# Nanobody recognition of a bacterial PemK family transcriptional regulator

The target was a bacterial PemK family transcriptional regulator: MRRGEVWWANLPAPMGKRPVVLLSRDEAYPIRSAITVAEVTTRVRGIPVEVPLGPEDGLPKKCVVNLDTIATIRKELLIERIALLRREKIEQINNSIKFALALP

The starting nanobody was: QVQLQESGGGLVQAGGSLRLSCTTSGFTISDYILSWFRQAPGEEREFVGRIIGANGSTRYADSVKGRFTISRDNAKNTFYLQMNSLKTEDTAVYYCAAWGTDEEERYWGQGTQVTVSS

A model of the two together, with the target as the first chain:
């Protein structure tokens, strides 16, 4: 597990099984029982907290990661790795996190 | 109604080749990740490889890289596993599967037996 991986995960009800992007720092995964993620969804609103993803990123079709849906989940809820995002997408995600959380 | 059905399994000697097919209905494969898995007796189900229906991009498990090739035919709603240079450790039941981003569950085929004899 690394930051920027996309995983199939069991999110708490009502969301259920969804792809998520791993957001915790790389050092957390071998040590922590819980990790921070953001939801991937096909519901696109076109707002700054969304970063576009698609087949070029290893997803079935066009979608977004939504940085307003940052959550901490138990690591055991991660089912299967789907992809590793490219550096450019990770940088876009970093910028959207700053926007979503009002960081400088 | 979603259905996936594997075909093409059988008995083959080590070093030989075999082509599996997964015929699908009830969904458009170009919207899905299309995968092959295998399970040997007493072992957990193991990822073999996948193809992204939209763009044809593939990824393989290290154990099969260079020997196995996944392809698809969107017009036939079918995808394939070409297995070359087969080894006895490739003996397993092979399953096809499909995932969509909005799907809560992976769709599975029933499996087809592949047996590689020495």
């Amino acid at each position: 597990m690394r930051r920027g991986e996309v995983w199939w995960a069991n999110l708490p009800a009502p969301m259920g099984k969804r792809p998520v992007v791993l957001l915790s720092r790389d050092e957390a995964y071998p040590i922590r029982s819980a990790i921070t993620v953001a939801e991937v969804t096909t519901r696109v609103r076109g707002i700054p907290v969304e970063v576009p993803l698609g087949p070029e990123d290893g997803l079935p079709k066009k979608c977004v990661v939504n940085l307003d849906t940052i959550a901490t989940i138990r690591k055991e809820l991660l089912i299967e790795r789907i992809a590793l995002l490219r550096r450019e997408k990770i940088e876009q995600i970093n910028n959207s996190i700053k926007f979503a959380l009002a960081l400088p | 109604q979603v259905q996936l059905q594997e075909s093409g399994g059988g008995l083959v000697q080590a070093g030989g080749s075999l082509r599996l097919s997964c015929t699908t209905s009830g969904f458009t494969i170009s919207d899905y990740i299309l995968s092959w898995f295998r399970q040997a007796p007493g072992e957990e189900r193991e990822f073999v490889g996948r193809i992204i229906g939209a763009n044809g991009s593939t990824r393989y498990a290290d154990s099969v890289k260079g020997r196995f090739t996944i392809s698809r035919d969107n017009a036939k709603n079918t995808f394939y596993l070409q297995m070359n240079s087969l080894k006895t450790e490739d003996t397993a039941v092979y399953y096809c599967a499909a995932w969509g981003t909005d799907e809560e569950e992976r769709y599975w085929g029933q499996g087809t037996q592949v047996t590689v004899s020495s």

All structures and binding outcomes here were predicted by computation, and none was measured experimentally.

(1) The first mutant carried T101I, in CDR3, and predicted binding was greatly enhanced. The starting nanobody could not be placed reliably on the target, whereas Ile101 settled against target Pro19, Thr42, Pro60, Lys61 and Cys63. A larger side chain without a hydroxyl probably suited this partly nonpolar patch. The mutant became the template for further replacements.

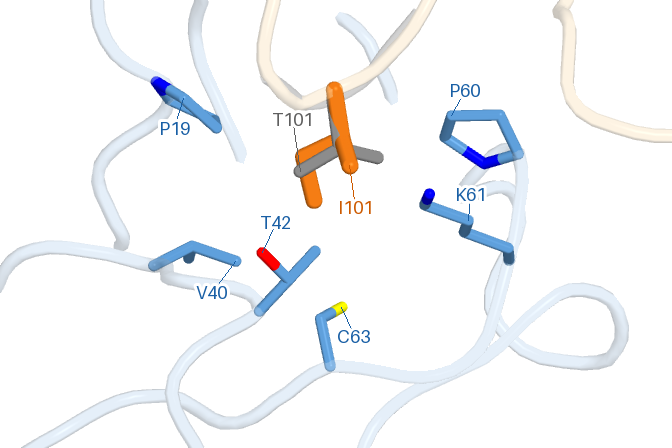
T101I, with the old side chain gray, the new one orange, and target Pro19, Val40, Thr42, Pro60, Lys61 and Cys63 blue. These views use one predicted model apiece and draw its polar contacts as dashes; the description keeps to bonds found in a majority of the models.

(2) The E103L+E104I+R106K mutant was predicted to bind far worse. In the template's CDR3, both glutamates only grazed the target, but Arg106 lay against target Trp8 and formed a salt bridge with Glu80. Lysine keeps the charge but lacks the flat guanidinium group that suits an aromatic neighbour. No reliable complex emerged, and the loss could not be assigned to one replacement.

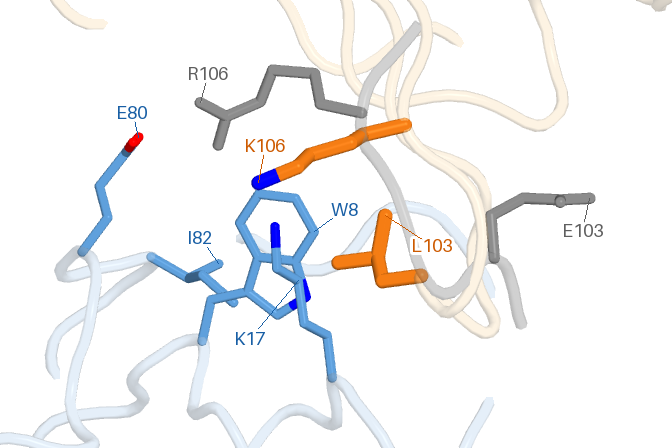
R106K and E103L on the template's pose, near target Trp8, Lys17 and Glu80.

(3) D31W+N55V+W99V was strongly unfavorable for computed binding. The replacements spanned all three binding loops: Asp31 had rested on target Lys61, Asn55 had hydrogen-bonded to the backbone of target Pro55, and Trp99 had covered target Trp8, Pro19, Pro60 and Ile82. The mutant's placement was uncertain. Valine offers neither an amide nor a broad ring, so either loss may have mattered.

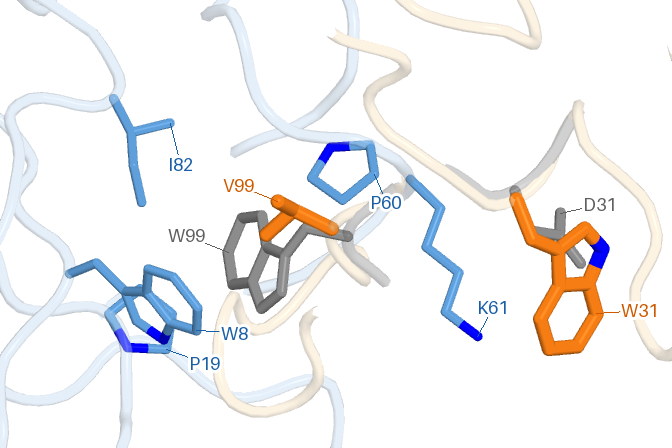
D31W and W99V on the template's pose, near target Trp8, Pro60 and Lys61.

(4) With G100A, the modelled hold on the target loosened sharply. Gly100, in CDR3, had only brushed target Pro60, yet adding a methyl group left no well-defined complex. The loop may need glycine's backbone freedom, or may have no room between binder Trp99 and Ile101.

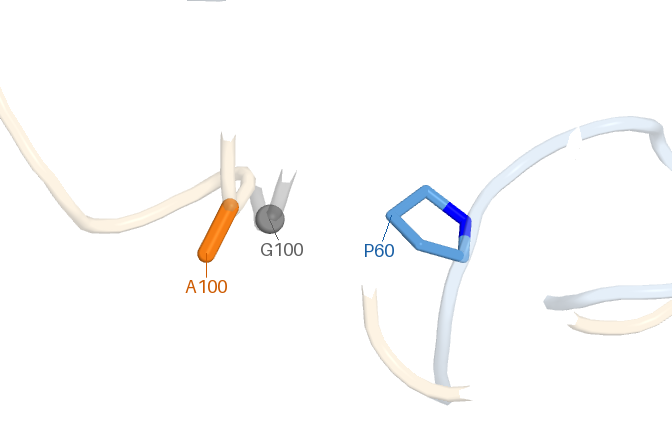
G100A beside target Pro60.

(5) I52V was examined next, and predicted binding was greatly diminished. Ile52, in CDR2, had lain against target Pro55 and Gly58, while the mutant could not be positioned with confidence. Valine is one carbon shorter and perhaps fitted this surface less closely.

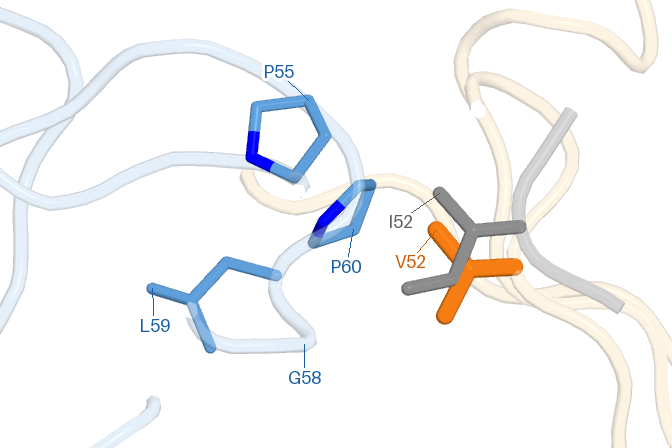
I52V near target Pro55, Gly58, Leu59 and Pro60.

(6) The A54W mutant was expected to bind far worse. The small methyl group of Ala54, in CDR2, had sat against target Pro55. An indole was plausibly too bulky for so close an approach, although there was no dependable structure to confirm it.

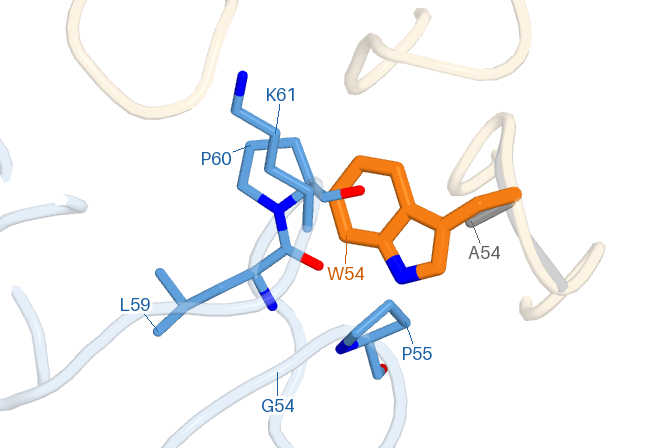
A54W on the template's pose, near target Gly54, Pro55 and Lys61.

(7) E104S was favorable for predicted binding. Glu104, in CDR3, had skimmed target Trp8 and the stretch from Pro14 to Lys17, and Ser104 kept only faint contact with Trp8 and Lys17. No new contact explained the gain, though a neutral side chain may cost less to desolvate than a carboxylate. This mutant became the template.

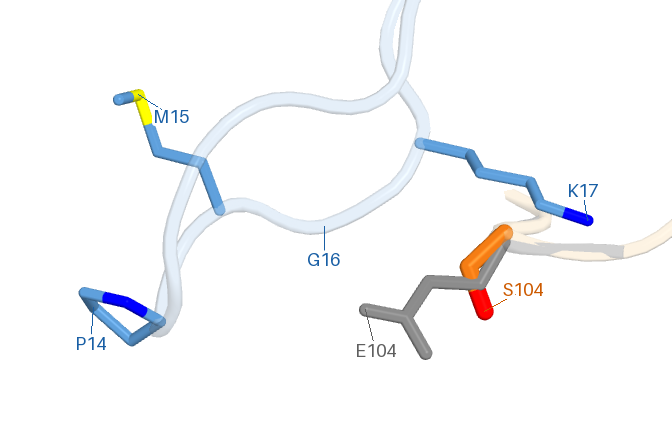
E104S beside target Pro14, Met15, Gly16 and Lys17.

(8) With W99R, the computed hold on the target loosened. Arg99 kept the CDR3 contact with target Trp8 and gained a salt bridge to Glu80, but gave up tryptophan's contacts with target Pro19, Pro60 and Ile82. The ion pair apparently did not repay the lost nonpolar packing.

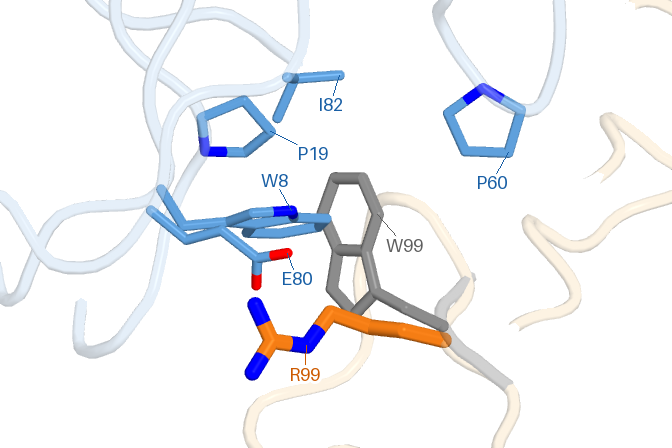
W99R among target Trp8, Pro19, Pro60, Glu80 and Ile82.

(9) When S104F was examined, predicted binding fell steeply. Serine's light contact with target Trp8 and Lys17 gave way to an unresolved binding mode. Although an aromatic target residue lay nearby, this site seemed to offer no pocket for a phenyl ring.

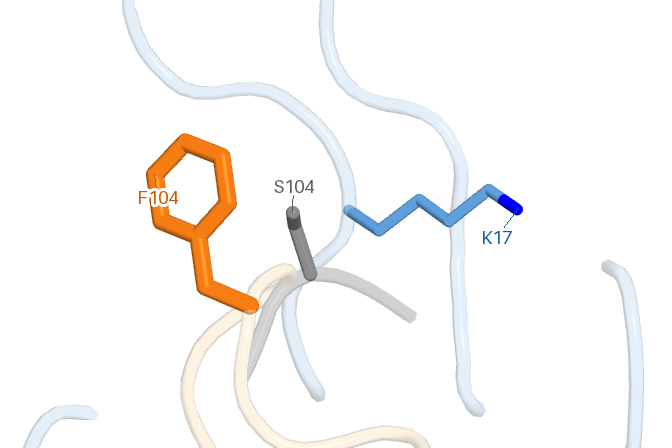
S104F beside target Lys17.

(10) The I33Y+I52H+E103D mutant bound far worse in the prediction. Ile33, in CDR1, had contacted target Pro60, Ile52 had met target Gly58, and Glu103 had scarcely reached target Trp8 and Lys17. No trustworthy arrangement was found for the mutant. Rigid, more polar rings may have fitted poorly where the isoleucines had been, but their effects were not isolated.

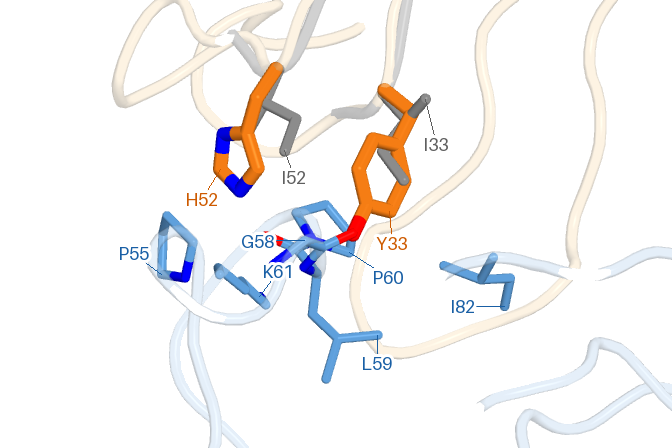
I52H and I33Y on the template's pose, near target Pro55, Gly58 and Pro60.

(11) S104I was strongly unfavorable for modelled binding. With isoleucine in place of the serine beside target Trp8 and Lys17, the nanobody's position became uncertain. Together with S104F, this suggested that position 104 tolerated hydrophobic side chains poorly, whether aromatic or aliphatic. Ile104 may therefore also have burdened mutant 2.

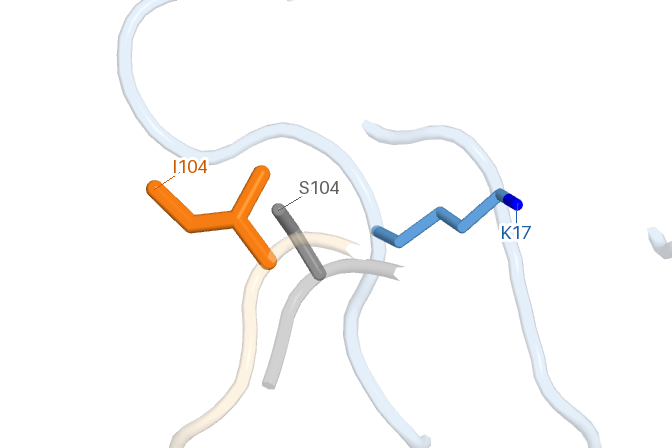
S104I beside target Lys17.

(12) With I52V, now on the Ser104 template, the predicted hold again loosened sharply. This time a complex could be modelled: Ile52 had contacted target Gly58, Val52 met both Pro55 and Gly58, and binder Arg59 gained a hydrogen bond to the backbone of target Arg81. These contacts did not explain the loss.

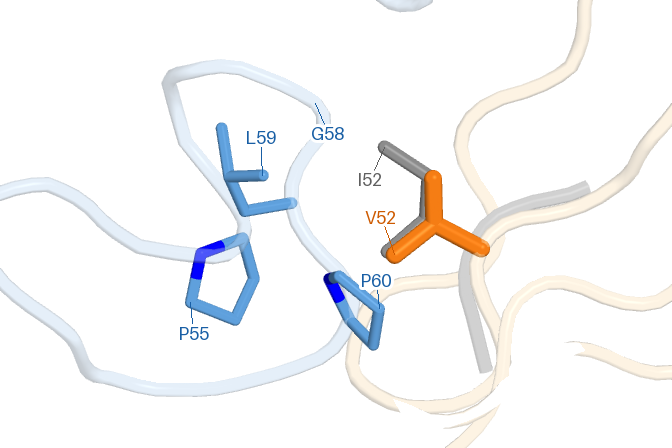
I52V beside target Pro55, Gly58, Leu59 and Pro60.

(13) Y32S+I101V+D102G was examined, and computed binding was greatly diminished. Tyr32, in CDR1, had only grazed target Pro60, but Ile101 had nestled among target Pro19, Pro60, Lys61 and Cys63. Binder Asp102 had made a hydrogen bond to target Thr42 and a salt bridge to Lys61. Shortening all three side chains left no convincing complex. The CDR3 replacements seemed the likelier causes, though neither was tested alone.

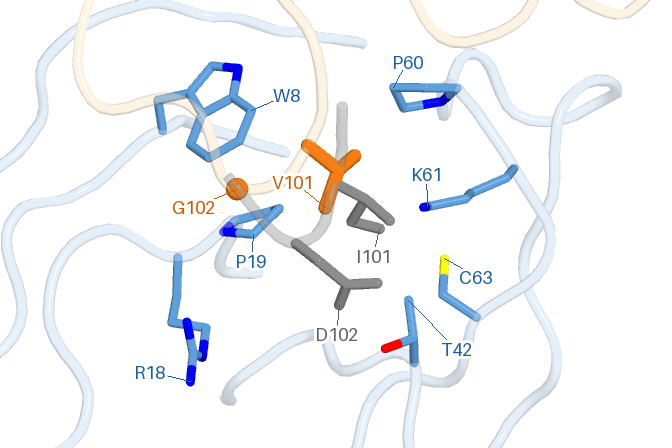
I101V and D102G near target Pro19, Thr42, Pro60, Lys61 and Cys63.

(14) The D31Y+S104Q+E105Q mutant was predicted to bind better. Where serine had made little contact, Gln104 hydrogen-bonded to the backbone of target Met15 and Lys17 and lay against Gly16. Tyr31 rested on target Lys61, as aspartate had, while Gln105 lost glutamate's salt bridge to target Lys17 and merely brushed Trp8. Elsewhere, the backbone of binder Gly100 gained a hydrogen bond to target Lys61, and binder Asn55 and Ile101 ceased packing against target Pro55 and Lys61, respectively. The long, neutral side chain of Gln104 plausibly suited the target's exposed backbone, but the gain belonged to the three replacements together. This mutant became the template.

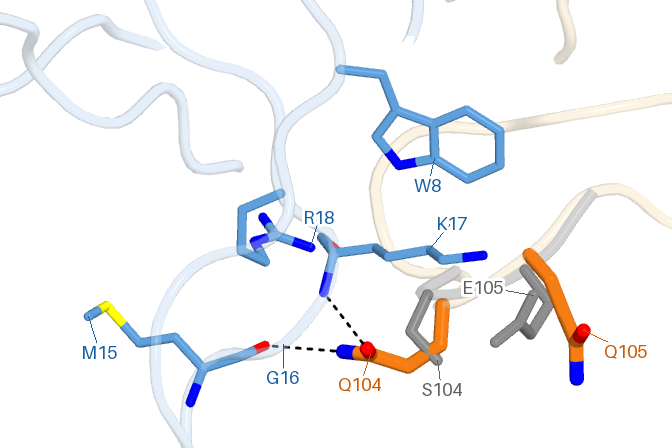
S104Q and E105Q near target Trp8, Met15, Gly16 and Lys17.

(15) I52V+A54S+Q105R was strongly unfavorable for predicted binding. Binder Ile52 and Ala54 had both leaned on target Pro55, and Gln105 had hardly touched target Trp8. The mutant had no reliably defined interface. Since I52V alone had twice been damaging, it may have sufficed here, and little could be inferred about the other two replacements.

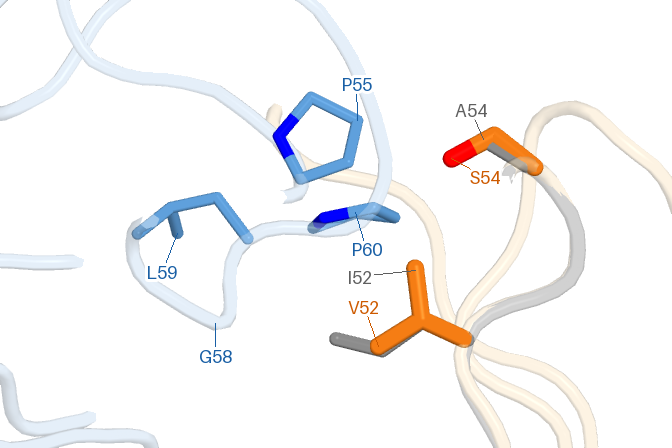
I52V and A54S on the template's pose, near target Pro55 and Gly58.

(16) With I33D, the modelled hold on the target loosened greatly. Ile33 had pressed against target Pro60, and the mutant's orientation was left in doubt. A proline ring offers a carboxylate neither a hydrogen-bond donor nor a countercharge, so burying aspartate there was probably costly.

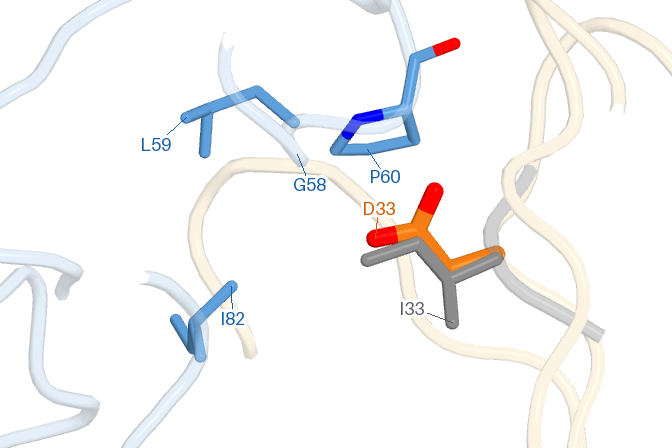
I33D on the template's pose, near target Gly58, Leu59, Pro60 and Ile82.

The best design was mutant 14, which carried D31Y+T101I+E104Q+E105Q relative to the start and was predicted to bind far better, with a confidently modelled interface. Its sequence was: QVQLQESGGGLVQAGGSLRLSCTTSGFTISYYILSWFRQAPGEEREFVGRIIGANGSTRYADSVKGRFTISRDNAKNTFYLQMNSLKTEDTAVYYCAAWGIDEQQRYWGQGTQVTVSS

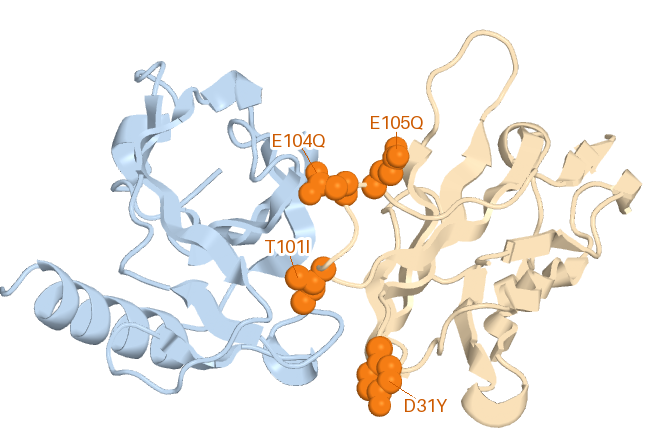
The final complex, with the target pale blue, the binder pale orange and the side chains that differ from the start as orange spheres.

The predictions favored an interface centred on the binder's CDR3, with a broad aromatic Trp99 over target Trp8, Pro19, Pro60 and Ile82, glycine at 100, and an aliphatic Ile101 against target Pro19, Thr42, Pro60 and Cys63. Polar contacts surrounded this core. Binder Asp102 paired with target Thr42 and Lys61, and binder Arg106 with target Trp8 and Glu80, although neither was replaced alone. Position 104 did best with a neutral polar side chain, either serine or, alongside Tyr31 and Gln105, a glutamine that reached the target backbone. In CDR1 and CDR2, the predictions favored nonpolar Ile33, Ile52 and a small Ala54 against the target stretch from Pro55 to Pro60. They argued against aspartate at binder position 33, shortening Ile52 to valine, a bulky ring at 54, trading the packing of Trp99 for a salt bridge, even a methyl group at 100, and large hydrophobic side chains at 104.